# Fitting a minibinder to a flavin reductase

A proline sits in a loop of a flavin reductase family protein from Oricola, offering its nonpolar ring for a partner to rest against. That protein was the target for a 64-residue minibinder. The structures and outcomes described here are a structural model's predictions, plausible but unverified by experiment.

Target sequence: MLREAFLDAMSLTAATVTVVTTDGPAGRAGVTVSAMTPVAADGDSPTILVCINAASRSVQSILENGRFCLNILREDQQAVADAFAGRLPEFSEDKFACAHWLDTPTGSPRLKGALAALDCHVGSAHRQDTHHVIFGSVGTITRGAHGDPLVHCNRAYRTLGGHGAGIARRKAS

Starting binder: SRRLNKIFIAHMRESRGLTLEQTLAKLREEHRRTGIMTDDELAKMEERVRHGYADMANLGFYIV

Modelled complex:
């Protein structure tokens, strides 16, 4: 079937794991997202996009609040990714209890220790079948300490691993 | 409620690796067998399960 072949093909791609968070009139929410890409660095503000399943509660909060923080996870933050992907049911009533969160100018929660956090205002959004495609205008960027990203590929979390010459170890094994 | 949250946690831990439909079917079977929830509580539990699977689908684009 074309659908299954498409999903199998997409499982071969590597994606950086993020947690998209929001807070505002619709409340605090968040969800793990791997469907993220930079769009452009130019213009009035840099732009990114994320694709979020419309059945996720967080997407309504993101759109209503009009803001979100894109938290780019480090390789050692798998538990945070799992919590916001609904894989840790003990956190299902409050996913934010899994970690420490800091303020941003929009009020969207920023993950302590993330590789980077991009605090965004929602630009445009488009419903494409089962997903929302949401553009974000980046206002504030916070960089964390150097490290390797958490990656998802072949239906599993992956790390880049440190190989070879002269480069400091990028993961804290 | 704390009672329903404990049921949810136990059920989801026991359902690791199952599809959404398999997880819902298991929940409904346990409801029929045990009767520890009302029908309204079951409906709310099913909604929690569906939202959890939707969140899982954002990691790896449906391929959890």
């Amino acid at each position: 079937m074309l659908r299954e072949a498409f999903l199998d093909a997409m499982s071969l791609t590597a994606a950086t794991v993020t947690v998209v968070t929001t807070d505002g009139p619709a409340g605090r929410a968040g969800v793990t997202v791997s469907a993220m890409t930079p769009v452009a660095a130019d213009g009035d503000s840099p732009t990114i996009l994320v694709c979020i399943n419309a059945a996720s509660r967080s997407v309504q909060s993101i759109l209503e609040n009009g803001r979100f923080c894109l938290n780019i996870l480090r390789e050692d933050q798998q538990a945070v990714a799992d919590a916001f992907a609904g894989r840790l049911p003990e956190f299902s009533e409050d996913k934010f209890a899994c970690a420490h969160w800091l303020d941003t100018p929009t009020g969207s929660p920023r993950l302590k220790g993330a590789l980077a956090a991009l605090d965004c205002h929602v630009g445009s959004a488009h419903r494409q079948d089962t997903h929302h495609v949401i553009f974000g205008s980046v206002g504030t960027i916070t960089r964390g300490a150097h490290g390797d990203p958490l990656v998802h590929c072949n239906r599993a979390y992956r790390t880049l691993g440190g190989h070879g010459a002269g480069i400091a170890r990028r993961k804290a094994s | 409620s704390r009672r329903l949250n404990k049921i949810f946690i136990a059920h989801m831990r026991e359902s690791r690796g199952l599809t959404l439909e398999q997880t819902l079917a298991k929940l409904r079977e346990e409801h029929r067998r045990t009767g520890i929830m009302t029908d309204d509580e079951l409906a709310k539990m099913e909604e929690r399960v569906r939202h959890g699977y939707a969140d899982m689908a954002n990691l790896g684009f449906y391929i959890v």

The binder's first helix lay against that proline, the target's Pro89. Its third helix ran past the target's Ser56 and Ala85, then gave way to a tail loop. Each round edited the working design, meaning the best binder so far. Throughout, edited residues are the binder's, and the residues they touch are the target's.

## Round 1

The edits were phenylalanine 8 to leucine, methionine 56 to leucine and leucine 59 to tyrosine. Phe8 had rested on Pro89 and Ser92, Met56 on Gly86 and Arg87, and the tail's Leu59 among Val17, Thr32, Ala85, His152 and Tyr157.

The prediction was a large regression from the working design. No reliable pose emerged. Tyrosine may have been too bulky for leucine's niche, though any of the edits could have contributed.

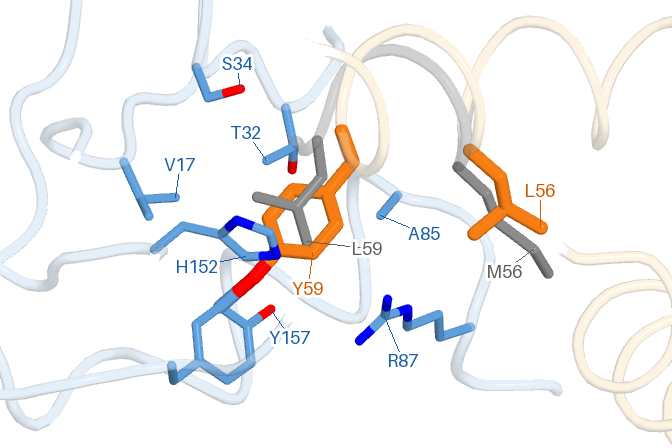
Leucine 59 to tyrosine and methionine 56 to leucine near Thr32, Arg87 and His152, with old side chains gray, new ones orange and target residues blue. Here and below, any dashes link polar atoms that lie close in one sampled model; only those that persist from model to model count as bonds in the text.

## Round 2

The third helix received arginine 48 to glutamine, methionine 56 to glutamine and alanine 57 to valine. Arg48 had hydrogen-bonded to Ser92, Met56 had shared a backbone hydrogen bond with Ala85, and Ala57 had grazed Asn53.

With these installed, the binder was predicted to be far inferior. Its placement was too uncertain for contacts to explain why.

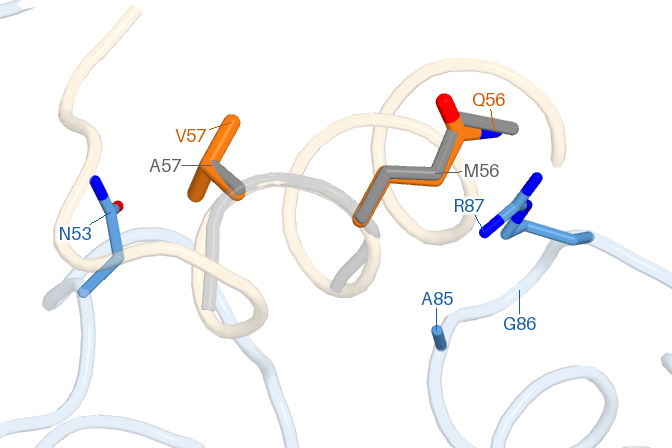
Methionine 56 to glutamine and alanine 57 to valine, with the target's Asn53, Ala85 and Arg87.

## Round 3

Next came phenylalanine 8 to threonine, arginine 48 to lysine and aspartate 55 to glutamate. Phe8 and Arg48 had both reached Ser92. Asp55, in the third helix, had nestled against Val31 and Ala85, hydrogen-bonding to Ser56 and forming a salt bridge with Lys95.

These edits yielded a much looser predicted binder, without a trustworthy pose. Glutamate keeps aspartate's charge but is longer, which may have mattered in such close quarters, as may the loss of Phe8's ring.

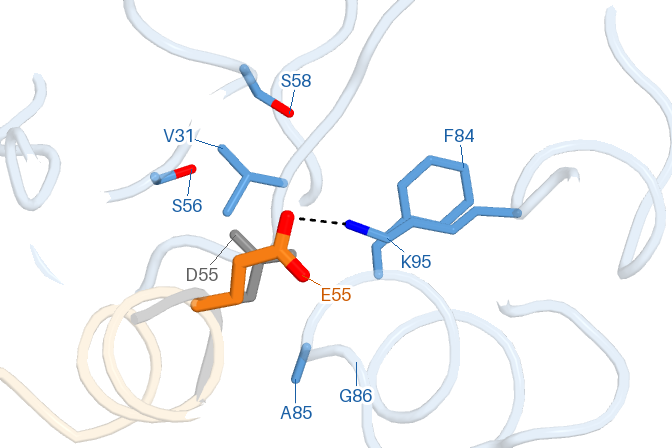
Aspartate 55 to glutamate, with the target's Val31, Ser56 and Lys95.

## Round 4

Asparagine 5 to tyrosine accompanied alanine 54 to lysine. Asn5, in the first helix, had touched Glu93. Ala54, in the third, had sat against Ala55, its backbone hydrogen-bonded to Ser56.

Predicted affinity fell sharply, and the binder could not be placed reliably. Both side chains grew, so crowding is one possible cause.

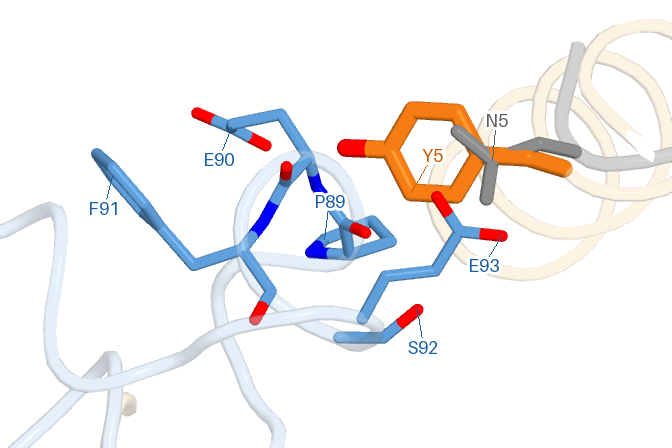
Asparagine 5 to tyrosine, overlaid on the earlier pose, with the target's Glu90 and Glu93.

## Round 5

This round combined asparagine 5 to alanine, phenylalanine 8 to methionine and alanine 54 to methionine. The old residues had met Glu93, Pro89 and Ala55, respectively.

The variant was predicted to underperform the working design badly, and its pose was unresolved. Position 54 may lack room for a long side chain, although it was not tested alone.

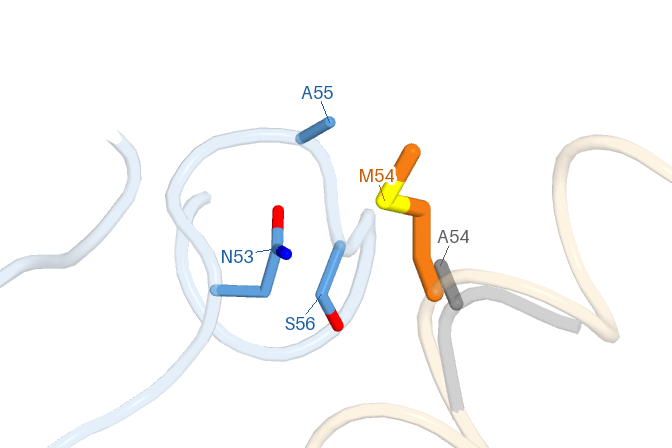
Alanine 54 to methionine, with the target's Asn53, Ala55 and Ser56.

## Round 6

Aspartate 55 to phenylalanine was paired with glycine 60 to alanine. Asp55 had engaged Ser56 and Lys95, while the tail's Gly60 had hydrogen-bonded through its backbone to Ser34.

The edits left the modelled hold far looser, with no dependable pose. Phenylalanine cannot reproduce aspartate's polar bonds, and alanine may have restricted a bend that glycine allowed.

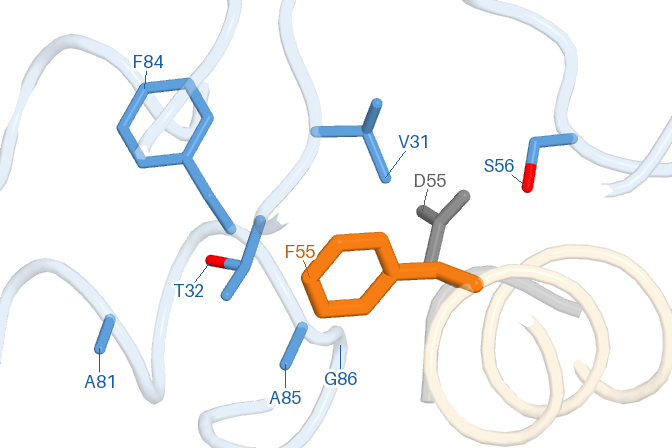
Aspartate 55 to phenylalanine, overlaid on the earlier pose, with the target's Val31, Ser56 and Ala85.

## Round 7

The only edit was arginine 13 to leucine, in the first helix. Arg13 had formed a salt bridge with Glu90.

The prediction showed essentially no change, so the working design kept arginine. Leu13 leaned on Pro89 instead. Either the salt bridge was worth little, or the new nonpolar contact made up for it.

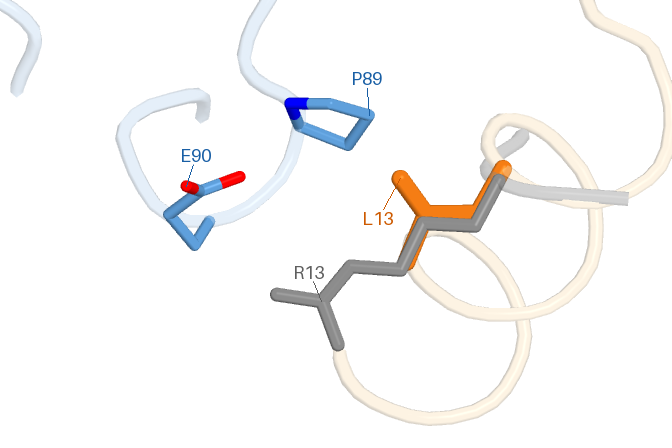
Arginine 13 to leucine, with the target's Pro89 and Glu90.

## Round 8

The edits were isoleucine 9 to methionine, arginine 13 to histidine and phenylalanine 61 to tyrosine. Ile9 had touched Pro89 and Glu90, Arg13 had paired with Glu90, and the tail's Phe61 had lain against Phe6 and His131.

With these in place, the binder was expected to be much worse, and no clear pose emerged. Since Arg13 had proved replaceable, suspicion fell more on positions 9 and 61, without clearing histidine.

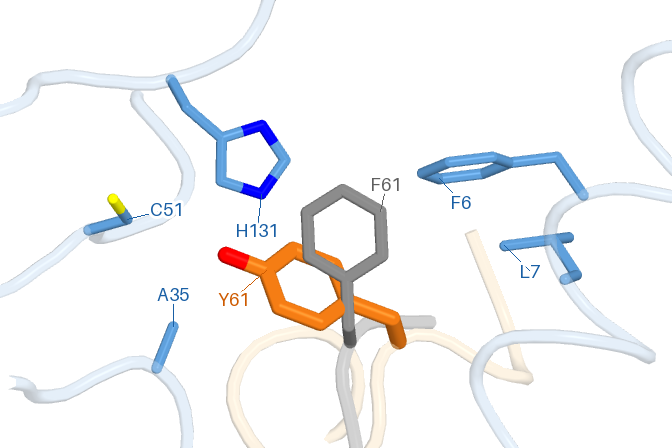
Phenylalanine 61 to tyrosine, with the target's Phe6, Leu7 and His131.

## Round 9

Isoleucine 63 to threonine changed a tail residue that had rested against Ser11 and Arg155.

This yielded a roughly equivalent predicted binder and was not kept. Thr63 made no lasting contact, and the binder's His51 lost its hydrogen bond to the target's Arg57. Neither interaction appeared to contribute much.

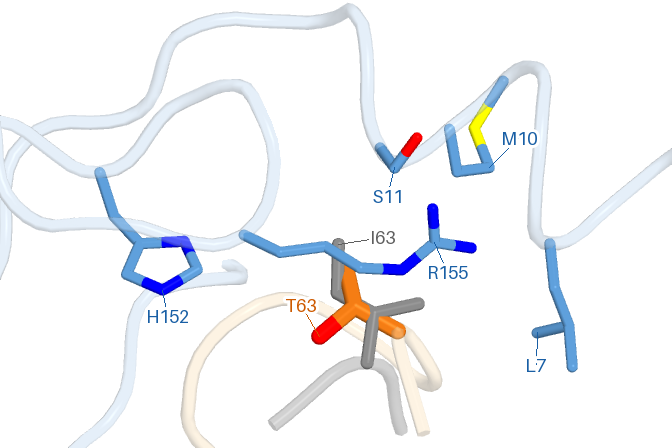
Isoleucine 63 to threonine, with the target's Ser11 and Arg155.

## Round 10

This round brought histidine 51 to valine, glycine 60 to valine and isoleucine 63 to leucine. His51, in the third helix, had touched and hydrogen-bonded to Arg57. Gly60 had bonded to Ser34, and Ile63 had met Ser11 and Arg155.

Computed affinity was reduced. Val51 touched Arg57 without a hydrogen bond, Val60 only brushed Arg87 and His152, and Leu63 found no steady partner. The binder's Glu47 gained a salt bridge to Arg57, while its Met56 left Gly86. Losing position 60's bond to Ser34 plausibly contributed to the decline.

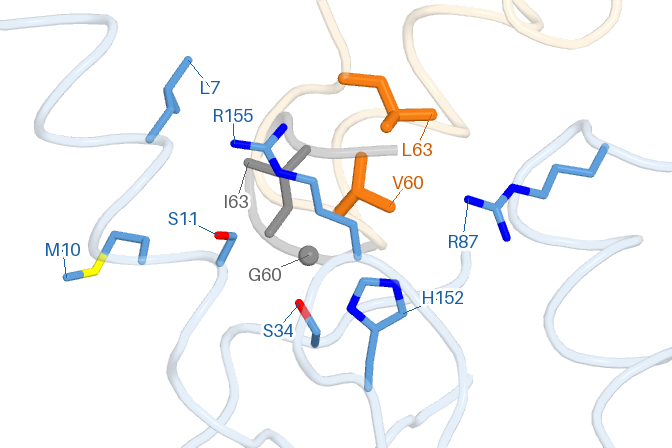
Isoleucine 63 to leucine and glycine 60 to valine, with the target's Ser11, Ser34 and His152.

## Round 11

Aspartate 55 to tyrosine was tried alone. Asp55 had sat against Val31 and Ala85 while bonding to Ser56 and Lys95.

This variant fell far short of the working design in predicted binding and had no convincing pose. Here a single edit was responsible, probably because a large, neutral ring replaced a compact acid matched to its polar neighbours.

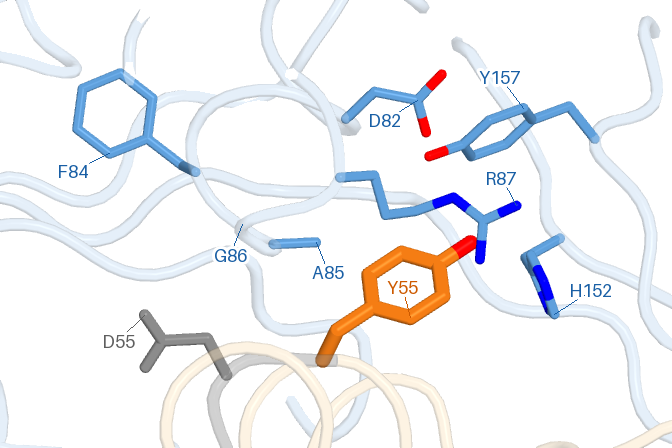
Aspartate 55 to tyrosine, with the target's Phe84, Ala85 and Arg87.

## Round 12

Asparagine 5 to arginine came with histidine 51 to aspartate. Asn5 had touched Glu93, and His51 had hydrogen-bonded to Arg57.

The pair left the predicted hold tighter, and both entered the working design. Arg5 formed a salt bridge with Glu93 and a hydrogen bond to Glu90's backbone. Asp51 and the binder's Glu47 both made salt bridges with Arg57, although its Tyr62 stopped resting on His131. Each edit placed an opposite charge beside a charged target residue, a likely source of the gain, but their shares could not be separated.

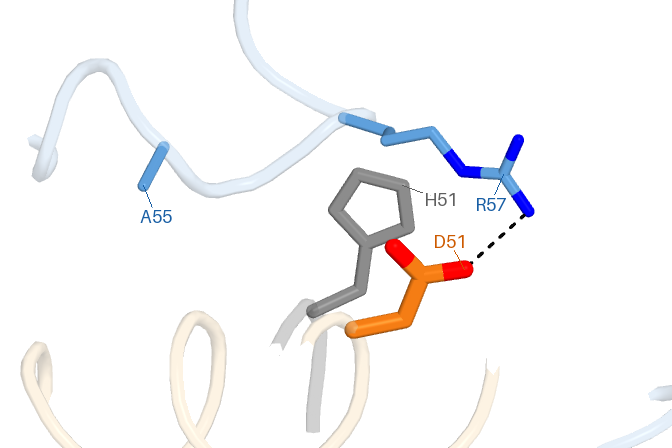
Histidine 51 to aspartate, with the target's Ala55 and Arg57.

## Round 13

The edits were asparagine 58 to lysine and isoleucine 63 to proline. Asn58, ending the third helix, had tucked against Val31 and Ile52 and hydrogen-bonded with Ser34, Asn53 and Ser56. Ile63 by now had no persistent contact.

The prediction was a steep regression, with the pose uncertain. Lysine probably could not fit asparagine's hydrogen-bond network, though proline may also have distorted the tail.

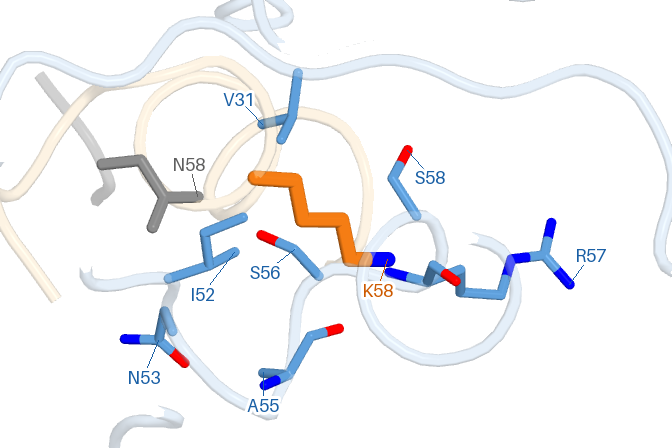
Asparagine 58 to lysine, overlaid on the earlier pose, with the target's Val31, Ile52, Asn53 and Ser56.

## Round 14

Next were phenylalanine 8 to serine, alanine 54 to isoleucine and leucine 59 to glycine. Phe8 had covered Pro89 and Ser92, Ala54 had adjoined Ala55, and Leu59 had contacted Val17, Thr32, His152 and Tyr157.

So edited, the binder was predicted to be far inferior and lacked a credible pose. Removing large nonpolar side chains probably cost packing, while isoleucine may have crowded position 54.

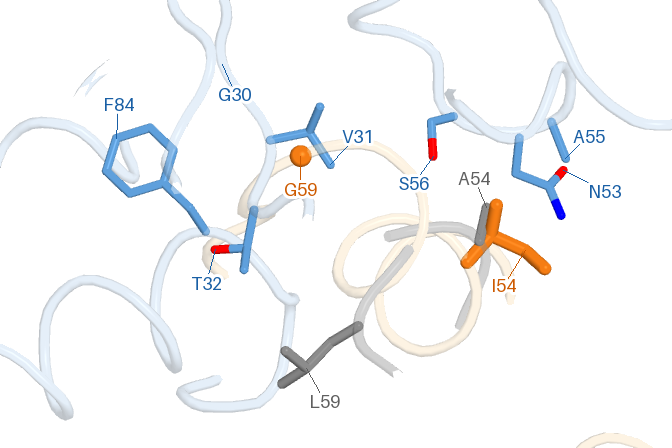
Leucine 59 to glycine and alanine 54 to isoleucine, overlaid on the earlier pose, with the target's Thr32, Ala55 and Ser56.

## Round 15

Glycine 52 to alanine added a methyl group to the third helix, where Gly52 had only skimmed Ala85 and Gly86.

The edit yielded a tighter predicted binder and was carried forward. Ala52 settled against Gly86. The methyl likely filled a small gap, and alanine's greater preference for helices may also have helped.

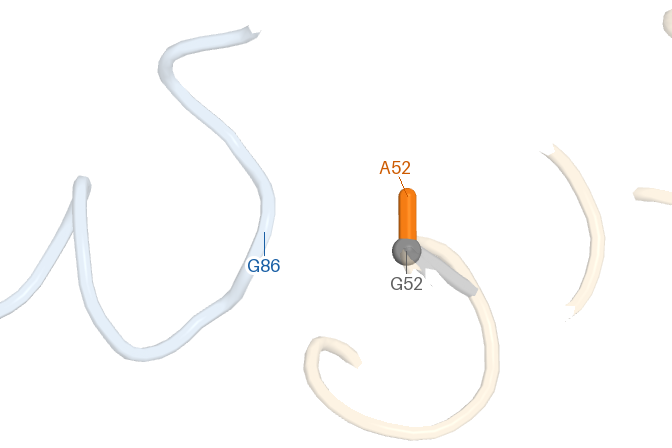
Glycine 52 to alanine, with the target's Gly86.

## Round 16

This round made the edits isoleucine 9 to valine, aspartate 51 to serine and methionine 56 to glutamate. Ile9 had touched Pro89 and Glu90, Asp51 had paired with Arg57, and Met56 had lain across Gly86 and Arg87.

Expected affinity dropped. Val9 kept only Pro89, and Ser51 scarcely reached Arg57. Glu56 lost Gly86 but gained a salt bridge with Arg87, and the binder's Arg5 added packing against Glu93. The new contacts apparently did not repay the losses.

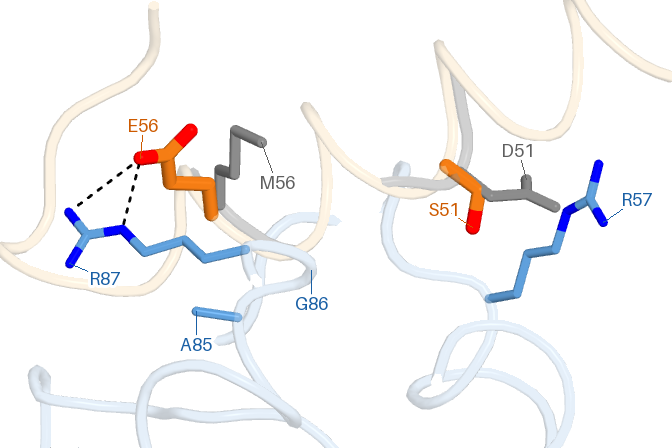
Methionine 56 to glutamate and aspartate 51 to serine, with the target's Arg57, Gly86 and Arg87.

## Round 17

The third helix received aspartate 40 to glutamate, arginine 48 to lysine and alanine 57 to serine. Asp40 had lacked a steady partner, Arg48 had bonded to Ser92 and Glu93, and Ala57 had grazed Asn53.

This binder was predicted to outperform the working design and replaced it. Glu40 remained unengaged, Lys48 preserved arginine's hydrogen bond and salt bridge, and Ser57 hydrogen-bonded to Asn53. That new bond is a plausible explanation, though no variant isolated it.

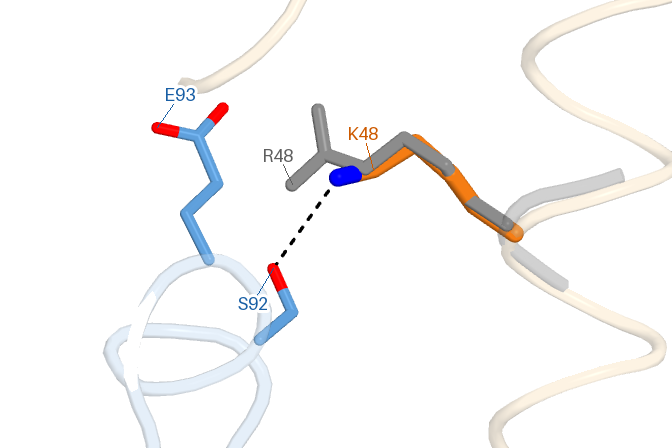
Arginine 48 to lysine, with the target's Ser92 and Glu93.

## Round 18

The edits were phenylalanine 8 to methionine, methionine 56 to isoleucine and leucine 59 to valine. Phe8 had met Pro89 and Ser92, Met56 had met Gly86 and Arg87, and Leu59 had reached Val17, Thr32, His152 and Tyr157.

They left the computed hold much looser. Met8 only brushed Pro89, Ile56 lost Gly86, and Val59 lost Val17 and Tyr157. The binder's Arg5 also lost its bond to Glu90. Thinner packing across the interface probably explained the fall.

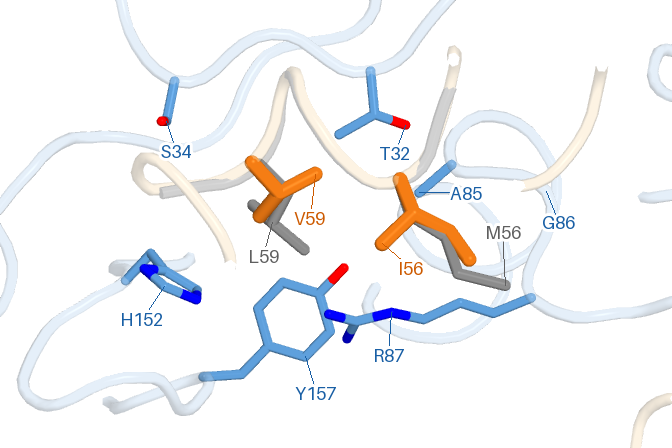
Leucine 59 to valine and methionine 56 to isoleucine, with the target's Thr32, Gly86 and Tyr157.

## Round 19

Methionine 12 to serine accompanied glycine 60 to histidine. Met12, in the first helix, had rested on Pro89, and Gly60's backbone had bonded to Ser34.

The prediction was a regression. Ser12 still touched Pro89, and His60 both touched and hydrogen-bonded to His152. The binder's Leu59 picked up a backbone bond to Ser34, but its Met56 lost Gly86, as in round 10. A side chain at position 60 may have shifted the neighbouring helix end, though shrinking Met12 could also have mattered.

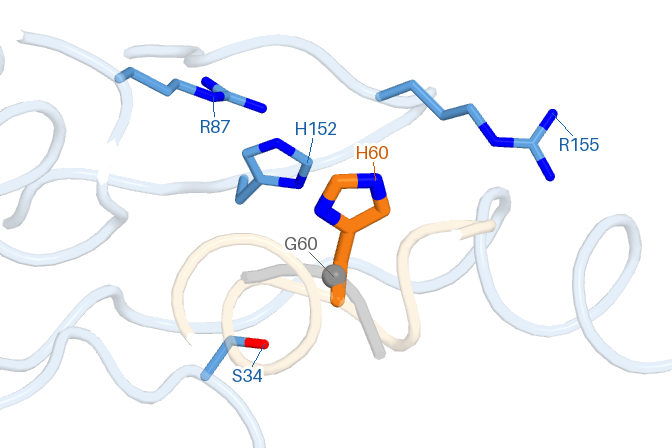
Glycine 60 to histidine, with the target's Ser34, Arg87 and His152.

## What this target wants

The best design came from round 17 and was predicted to bind far better than the start. It carried asparagine 5 to arginine, aspartate 40 to glutamate, arginine 48 to lysine, histidine 51 to aspartate, glycine 52 to alanine and alanine 57 to serine.

Final binder: SRRLRKIFIAHMRESRGLTLEQTLAKLREEHRRTGIMTDEELAKMEEKVRDAYADMSNLGFYIV

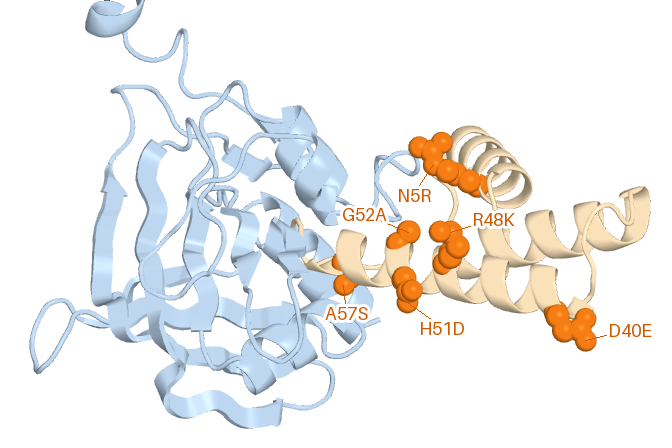
The final complex, with the target pale blue, the binder pale orange and side chains that differ from the start as orange spheres.

The predictions favored a compact polar core on the binder's third helix: Asp55 for the target's Ser56 and Lys95, Asn58 for its Ser34, Asn53 and Ser56, and possibly Ser57 for Asn53. Nearby they favored small residues, with alanine at binder positions 52 and 54 and glycine at 60.

Around that core, they favored nonpolar side chains with enough reach. The binder's Phe8, Ile9 and Met12 gathered on Pro89, Met56 covered Gly86 and Arg87, Leu59 extended to Val17 and Tyr157, and Phe61 met Phe6. They also favored complementary charges, with the binder's Glu47 and Asp51 facing Arg57, and its Arg5 and Lys48 beside the loop carrying Glu90 and Glu93. Binder positions 13 and 63 each tolerated a substitution.

The clearest thing to avoid was an aromatic ring at binder position 55. Combined edits also argued against enlarging positions 54, 58 or 60 and against trimming Phe8 or Leu59. A new salt bridge or hydrogen bond did not ensure better predicted binding when existing contacts were lost along the way.